The surface this nanobody comes to cover is a patch of strands and neighbouring loops on the bacterial large ribosomal subunit protein uL24, with a mix of charged and nonpolar side chains.

Target sequence: MFVKKGDKVRVIAGKDKGTEAVVLKALPKVNKVVVEGVAIIKKHQKPSTENPQGAIVEKEAPIHASNVQVLDKNGVAGRVGYKVVDGKKVRYNKKSGEVLD

Starting nanobody: EVQLLESGGGEVQPGGSLRLSCAASGFTISDYWMSWYRQAPGKQREWVSTIKISGRTEYAESVKGRFTISRDNAKNTLYLQMSSLRAEDTAVYYCAKVRFSRRFKSTESVDYWGQGTLVTVKP

Every verdict on binding comes from a predicted interface, so structures and outcomes alike are computed, not measured. Residues are numbered sequentially along each chain, not by an antibody scheme. Each variant makes one swap in the current lead, the best design so far.

The first variant is Ile53Val, in the binder's CDR2, and it is predicted to bind worse than the starting design. Valine keeps isoleucine's branched, nonpolar character but is one carbon smaller. Neither design can be placed reliably on the target, so contacts cannot explain the difference. The starting design remains the current lead.

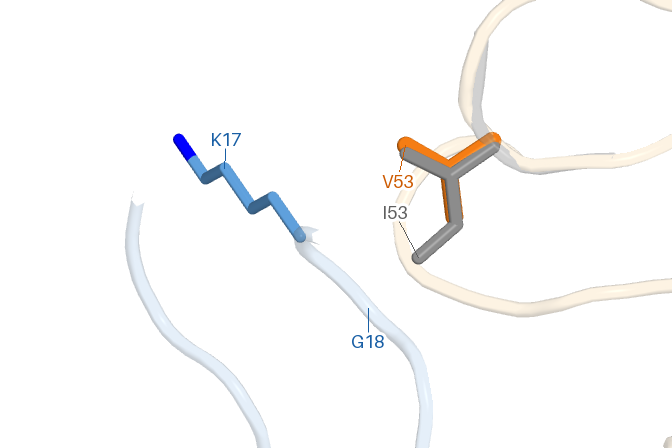
Ile53Val near target Lys17 and Gly18, with the old binder laid onto the new pose, the old side chain in gray, the new one in orange and the target's residues in blue. Each close-up shows one of several predicted models, with close polar atoms joined by dashes; a bond that most other predictions lack is treated as absent in the text.

The Trp33Asn variant, in CDR1, is expected to leave the binder better able to bind. With tryptophan there is no dependable pose, whereas with asparagine one emerges, and Asn33 hydrogen bonds to the backbone of target Glu20. A small amide can probably approach this strand where a bulky indole cannot. This variant becomes the current lead.

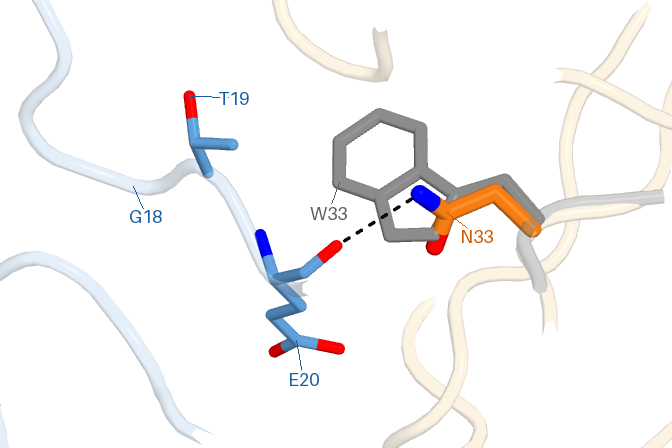
Trp33Asn beside target Gly18, Thr19 and Glu20.

Ile53Phe, modelled against the target, brings a large loss in affinity. In the current lead, Ile53 rests against target Lys8, Glu20, Ala21 and Leu71, while its backbone hydrogen bonds to Glu20. With phenylalanine the binder has no clear placement, perhaps because the ring is too large to fit while that backbone bond holds. Isoleucine stays.

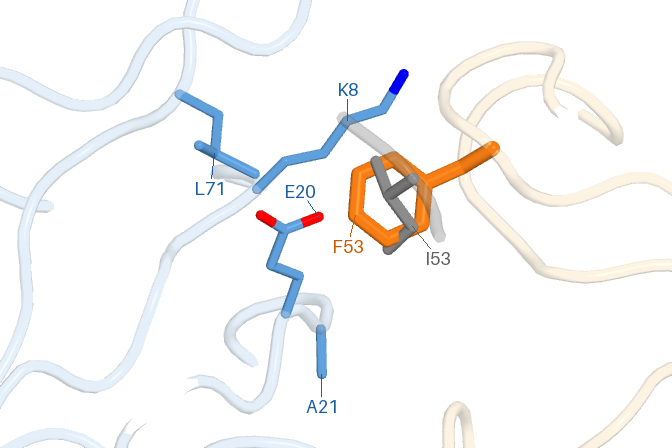
Ile53Phe with target Lys8, Glu20, Ala21 and Leu71.

With Asp31Leu, in CDR1, predicted binding weakens. Asp31 both lies against target Lys8 and forms a salt bridge with it, and leucine keeps the touch but loses the charge pairing. Elsewhere, binder Arg56 gains a salt bridge to target Glu20, and binder Ser54 replaces Ile53 against target Leu71. These adjustments apparently do not make up for the lost bridge, and the swap is dropped.

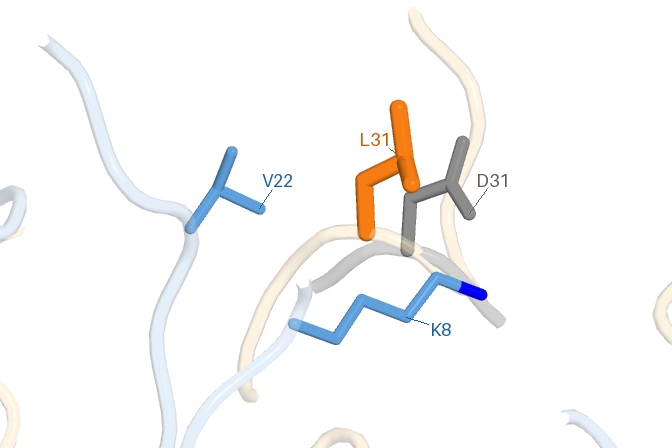
Asp31Leu next to target Lys8 and Val22.

For predicted binding, Ser101Lys in CDR3 is about neutral. Ser101 hydrogen bonds to the backbone of target Glu20, while lysine only grazes target Thr19 and Glu36. Giving up that bond at so little cost suggests that it is dispensable, and that a long, flexible side chain can find room here. The current lead keeps its serine.

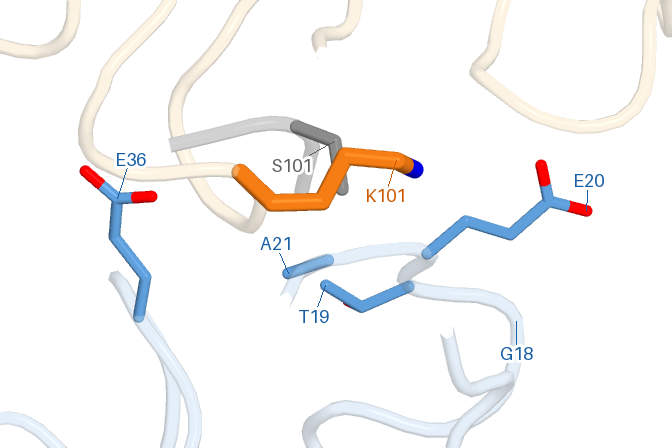
Ser101Lys among target Gly18, Thr19, Glu20, Ala21 and Glu36.

Next is the Ile29Phe variant, in CDR1, which is predicted to bind far better. Neither residue at position 29 makes a lasting contact with the target, but the neighbours change. The backbone of binder Ser30 gains a hydrogen bond to target Lys8, and binder Tyr32 gains one to target Glu36. Binder Asp31 shifts its packing from target Lys8 to Val22 while keeping its salt bridge, and binder Ile53 loses touch with target Leu71. A reasonable inference is that phenylalanine packs within the nanobody and sets CDR1 in a more suitable shape. This variant, which also carries Asn33, becomes the current lead.

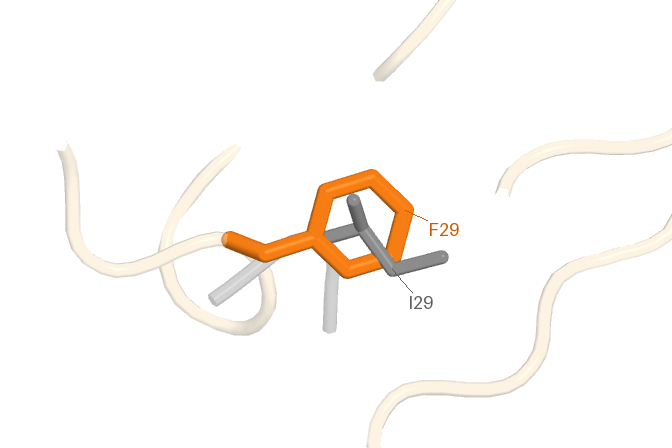
Ile29Phe, with no target residue close enough to be drawn.

The Arg99Ile variant, in CDR3, is expected to be far less able to bind. Arg99 forms a salt bridge with target Glu60, and with isoleucine the complex no longer has a trustworthy pose. A short, uncharged side chain cannot replace that pairing, which may account for the loss. Arginine is retained.

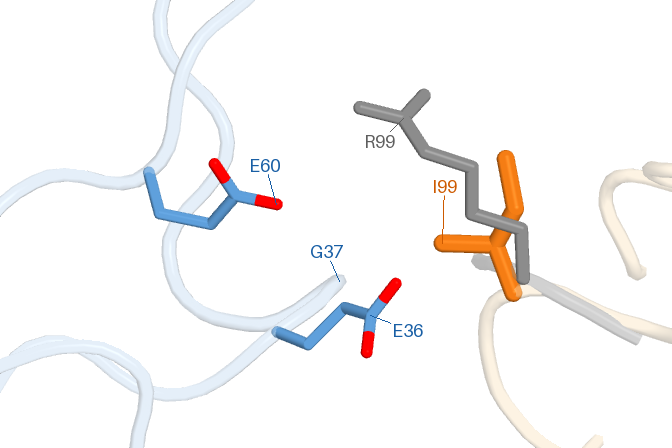
Arg99Ile laid onto the earlier design's pose, with target Glu36, Gly37 and Glu60.

Lys52Asn, in CDR2, gives a loss in computed affinity. Lys52 lies along target Glu20 and hydrogen bonds to the backbone of target Gly18. Asparagine preserves the Glu20 contact but not the hydrogen bond. It can donate such bonds, so the likely problem is its shorter reach, though the missing positive charge could also matter. The current lead is unchanged.

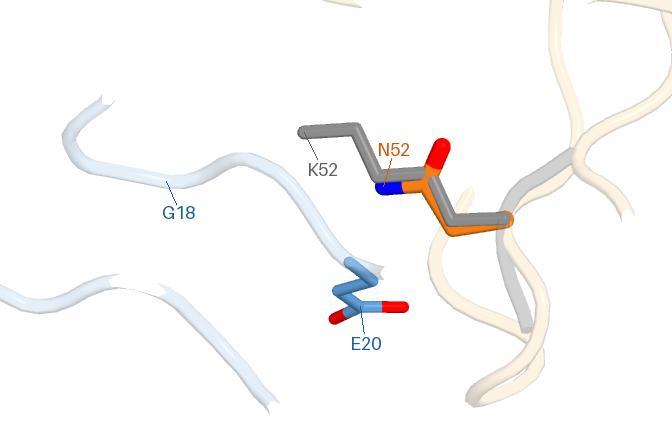
Lys52Asn beside target Gly18 and Glu20.

With Asn33Trp, which restores the starting residue, modelled binding weakens sharply. The amide that bonds to the backbone of target Glu20 is gone, and the binder's position is again uncertain. The benefit of Phe29 is evidently not enough to carry a tryptophan here, so Asn33 stays.

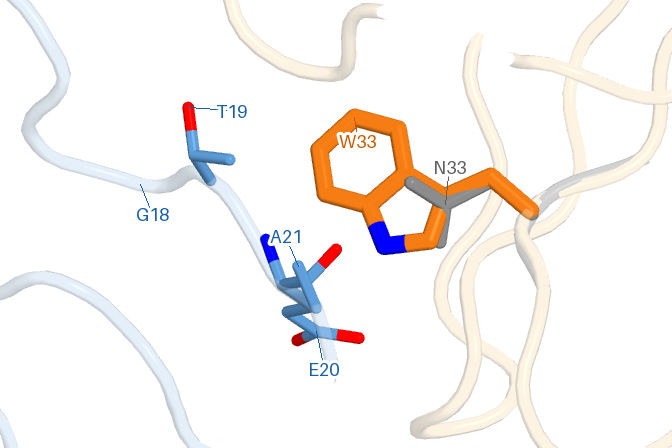
Asn33Trp laid onto the earlier design's pose, near target Gly18, Thr19, Glu20 and Ala21.

Phe100Asp, in CDR3, is strongly detrimental to predicted binding. Phe100 sits on target Gly37 and Ile40, where a glycine and an aliphatic side chain offer a natural seat for a flat ring. The aspartate variant finds no convincing pose and is set aside. It probably suffers both from losing that packing and from bringing a charge to a nonpolar spot.

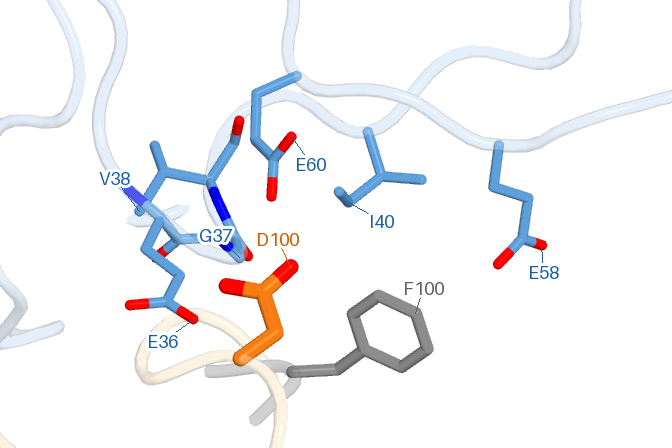
Phe100Asp laid onto the earlier design's pose, with target residues including Gly37, Ile40, Glu58 and Glu60.

As for the Asn33Tyr variant, it is predicted to bind far worse. Tyrosine can form hydrogen bonds, but its hydroxyl lies at the far end of a ring, poorly placed to copy asparagine's bond to the backbone of target Glu20. No reliable pose results, and the swap is not kept. Both aromatic residues tried here fare badly, which points to size as the obstacle.

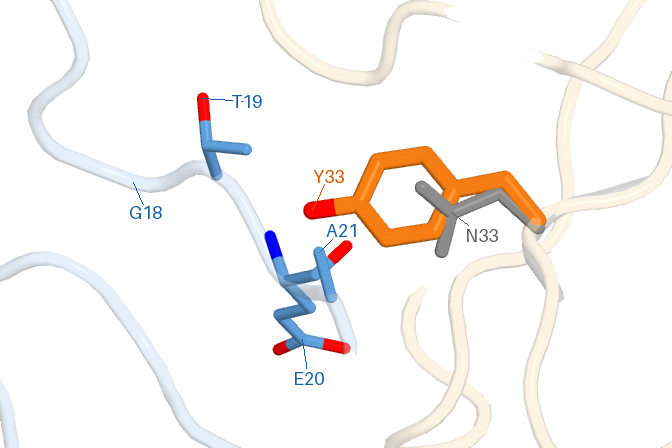
Asn33Tyr laid onto the earlier design's pose, alongside target Gly18 through Ala21.

Ile53Val, now made in the current lead, is expected to leave the binder much less able to bind. Ile53 nestles against target Lys8, Glu20 and Ala21 and makes its backbone hydrogen bond to Glu20, whereas the valine variant cannot be placed with confidence. Since a smaller and a larger nonpolar residue both lose, the site seems to select for shape as well as hydrophobicity. Isoleucine is again retained.

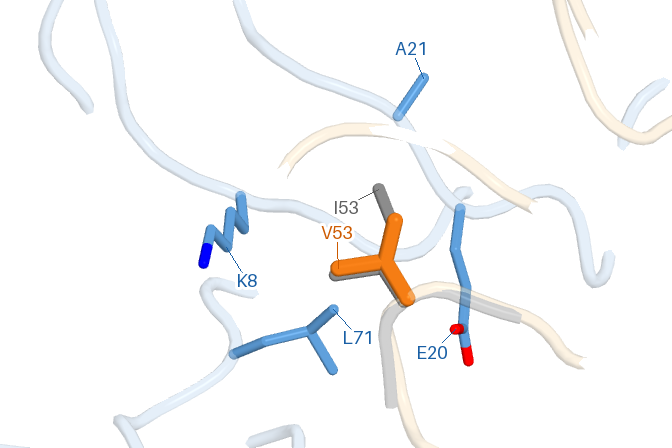
Ile53Val laid onto the earlier design's pose, with target Lys8, Glu20, Ala21 and Leu71.

Arg56Tyr, in CDR2, shows a large drop in computed affinity. Arg56 lies against target Arg10, putting two positive charges close together, so removing one might look helpful. Yet tyrosine leaves the pose unresolved, and the contacts do not readily explain why. Arginines can stack despite their like charges, but that is only a possibility here. Arg56 stays.

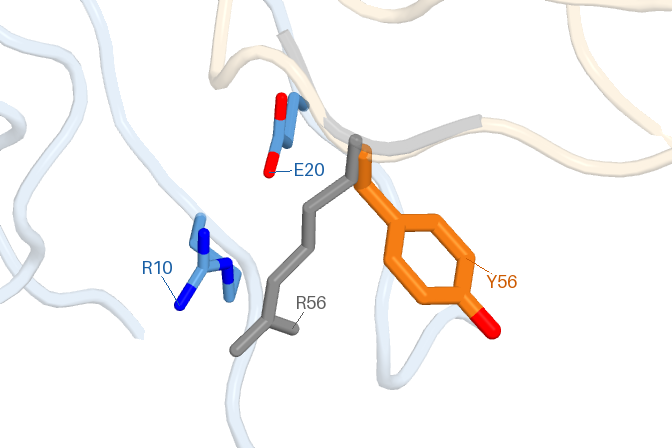
Arg56Tyr laid onto the earlier design's pose, near target Arg10 and Glu20.

With Arg102Phe, in CDR3, predicted binding falls steeply. Arg102 forms a salt bridge with target Asp16 while sitting near the positive charge of target Lys15. Phenylalanine can make neither interaction, and the variant has no well-defined pose. The attraction presumably outweighs the repulsion, and the current lead keeps its arginine.

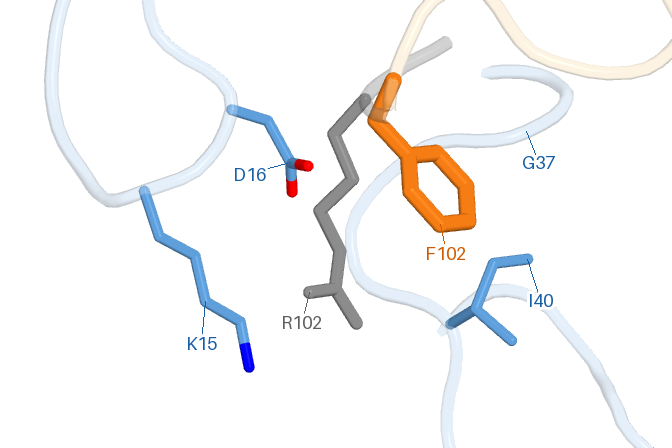
Arg102Phe laid onto the earlier design's pose, with target Lys15, Asp16, Gly37 and Ile40.

For modelled binding, Ser101Glu is highly detrimental. In the current lead Ser101 rests on target Thr19, and with glutamate no dependable complex forms. Length alone is an unlikely cause, because lysine is tolerated here, albeit before Phe29 enters the design. More plausibly, a negative charge is unwelcome near the target's acidic Asp16 and Glu20. Serine remains.

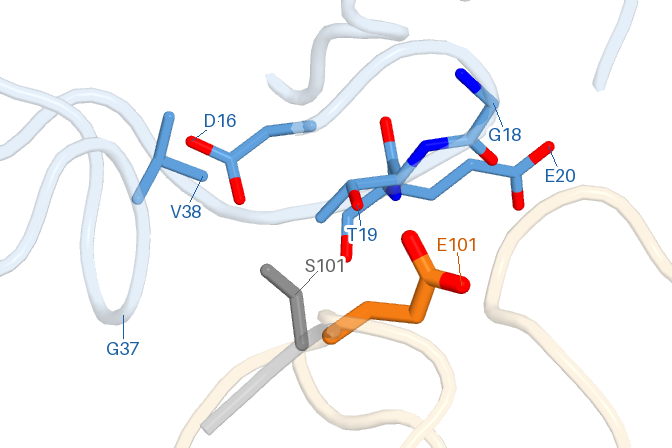
Ser101Glu laid onto the earlier design's pose, with target residues including Asp16, Thr19 and Glu20.

The Ser54Arg variant, in CDR2, is predicted to bind much worse. Ser54 hydrogen bonds to target Glu20 through both its backbone and its side chain, and it tucks against target Leu71 and Gly75. Arginine could in principle pair with a glutamate, but the variant lacks a credible pose and is discarded. There is probably too little room where the serine fits.

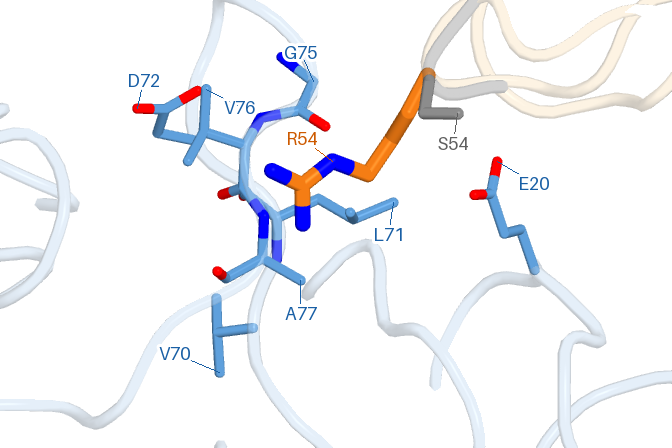
Ser54Arg laid onto the earlier design's pose, with target residues including Glu20, Leu71 and Gly75.

The Arg99Tyr variant is expected to leave the binder far less able to hold the target. It removes the charge that pairs with target Glu60, and the binder's placement becomes uncertain. Tyrosine is longer and more polar than isoleucine yet also loses heavily, which strengthens the inference that this position needs a positive charge. The swap is not adopted.

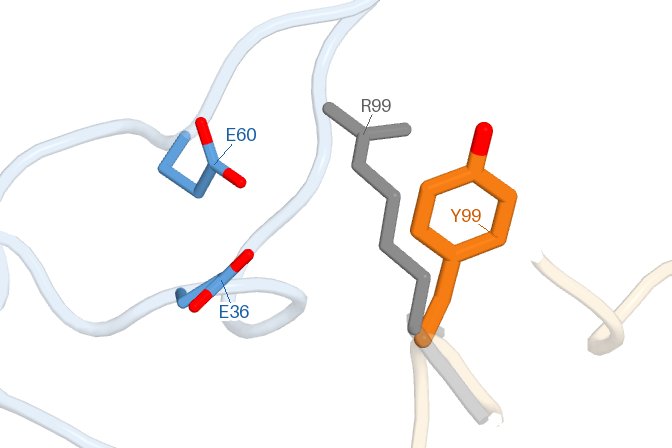
Arg99Tyr laid onto the earlier design's pose, beside target Glu36 and Glu60.

The best design overall carries Trp33Asn and Ile29Phe. It is predicted to bind far better than the starting nanobody, although confidence in its modelled interface is only moderate.

Final sequence: EVQLLESGGGEVQPGGSLRLSCAASGFTFSDYNMSWYRQAPGKQREWVSTIKISGRTEYAESVKGRFTISRDNAKNTLYLQMSSLRAEDTAVYYCAKVRFSRRFKSTESVDYWGQGTLVTVKP

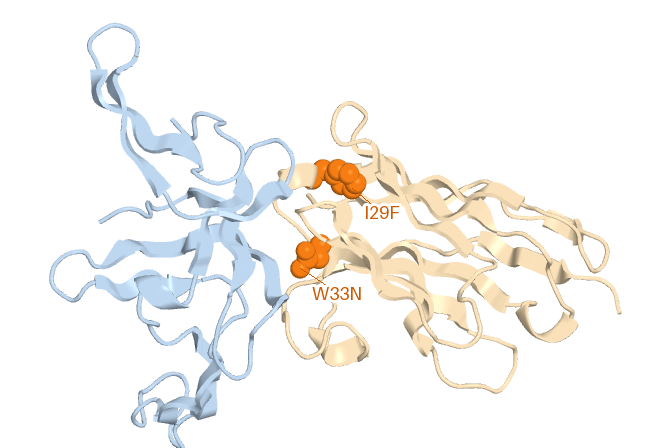
The whole final complex, with the target in pale blue, the binder in pale orange and the side chains changed by Ile29Phe and Trp33Asn as orange spheres.

The predictions favor a binder that fits closely along the target strand from Gly18 to Ala21, with hydrogen bonds centred on Glu20. On the binder, that means a small amide at position 33, lysine's reach at 52, isoleucine's shape at 53 and a compact hydrogen-bonding residue such as serine at 54. They also favor phenylalanine at 29, which seems to act indirectly by helping binder Ser30, Asp31 and Tyr32 meet target Lys8, Val22 and Glu36.

Around this centre, the preferred design pairs opposite charges: binder Asp31 with target Lys8, binder Arg99 with target Glu60, and binder Arg102 with target Asp16. It keeps the ring of binder Phe100 over target Gly37 and Ile40, and it keeps binder Arg56 despite the nearby like charge.

On the binder, the predictions argue against aromatic bulk at 33, resizing the side chain at 53, a shorter one at 52, a large one at 54, acidic residues at 100 or 101, and trading any of the salt bridges for an uncharged side chain.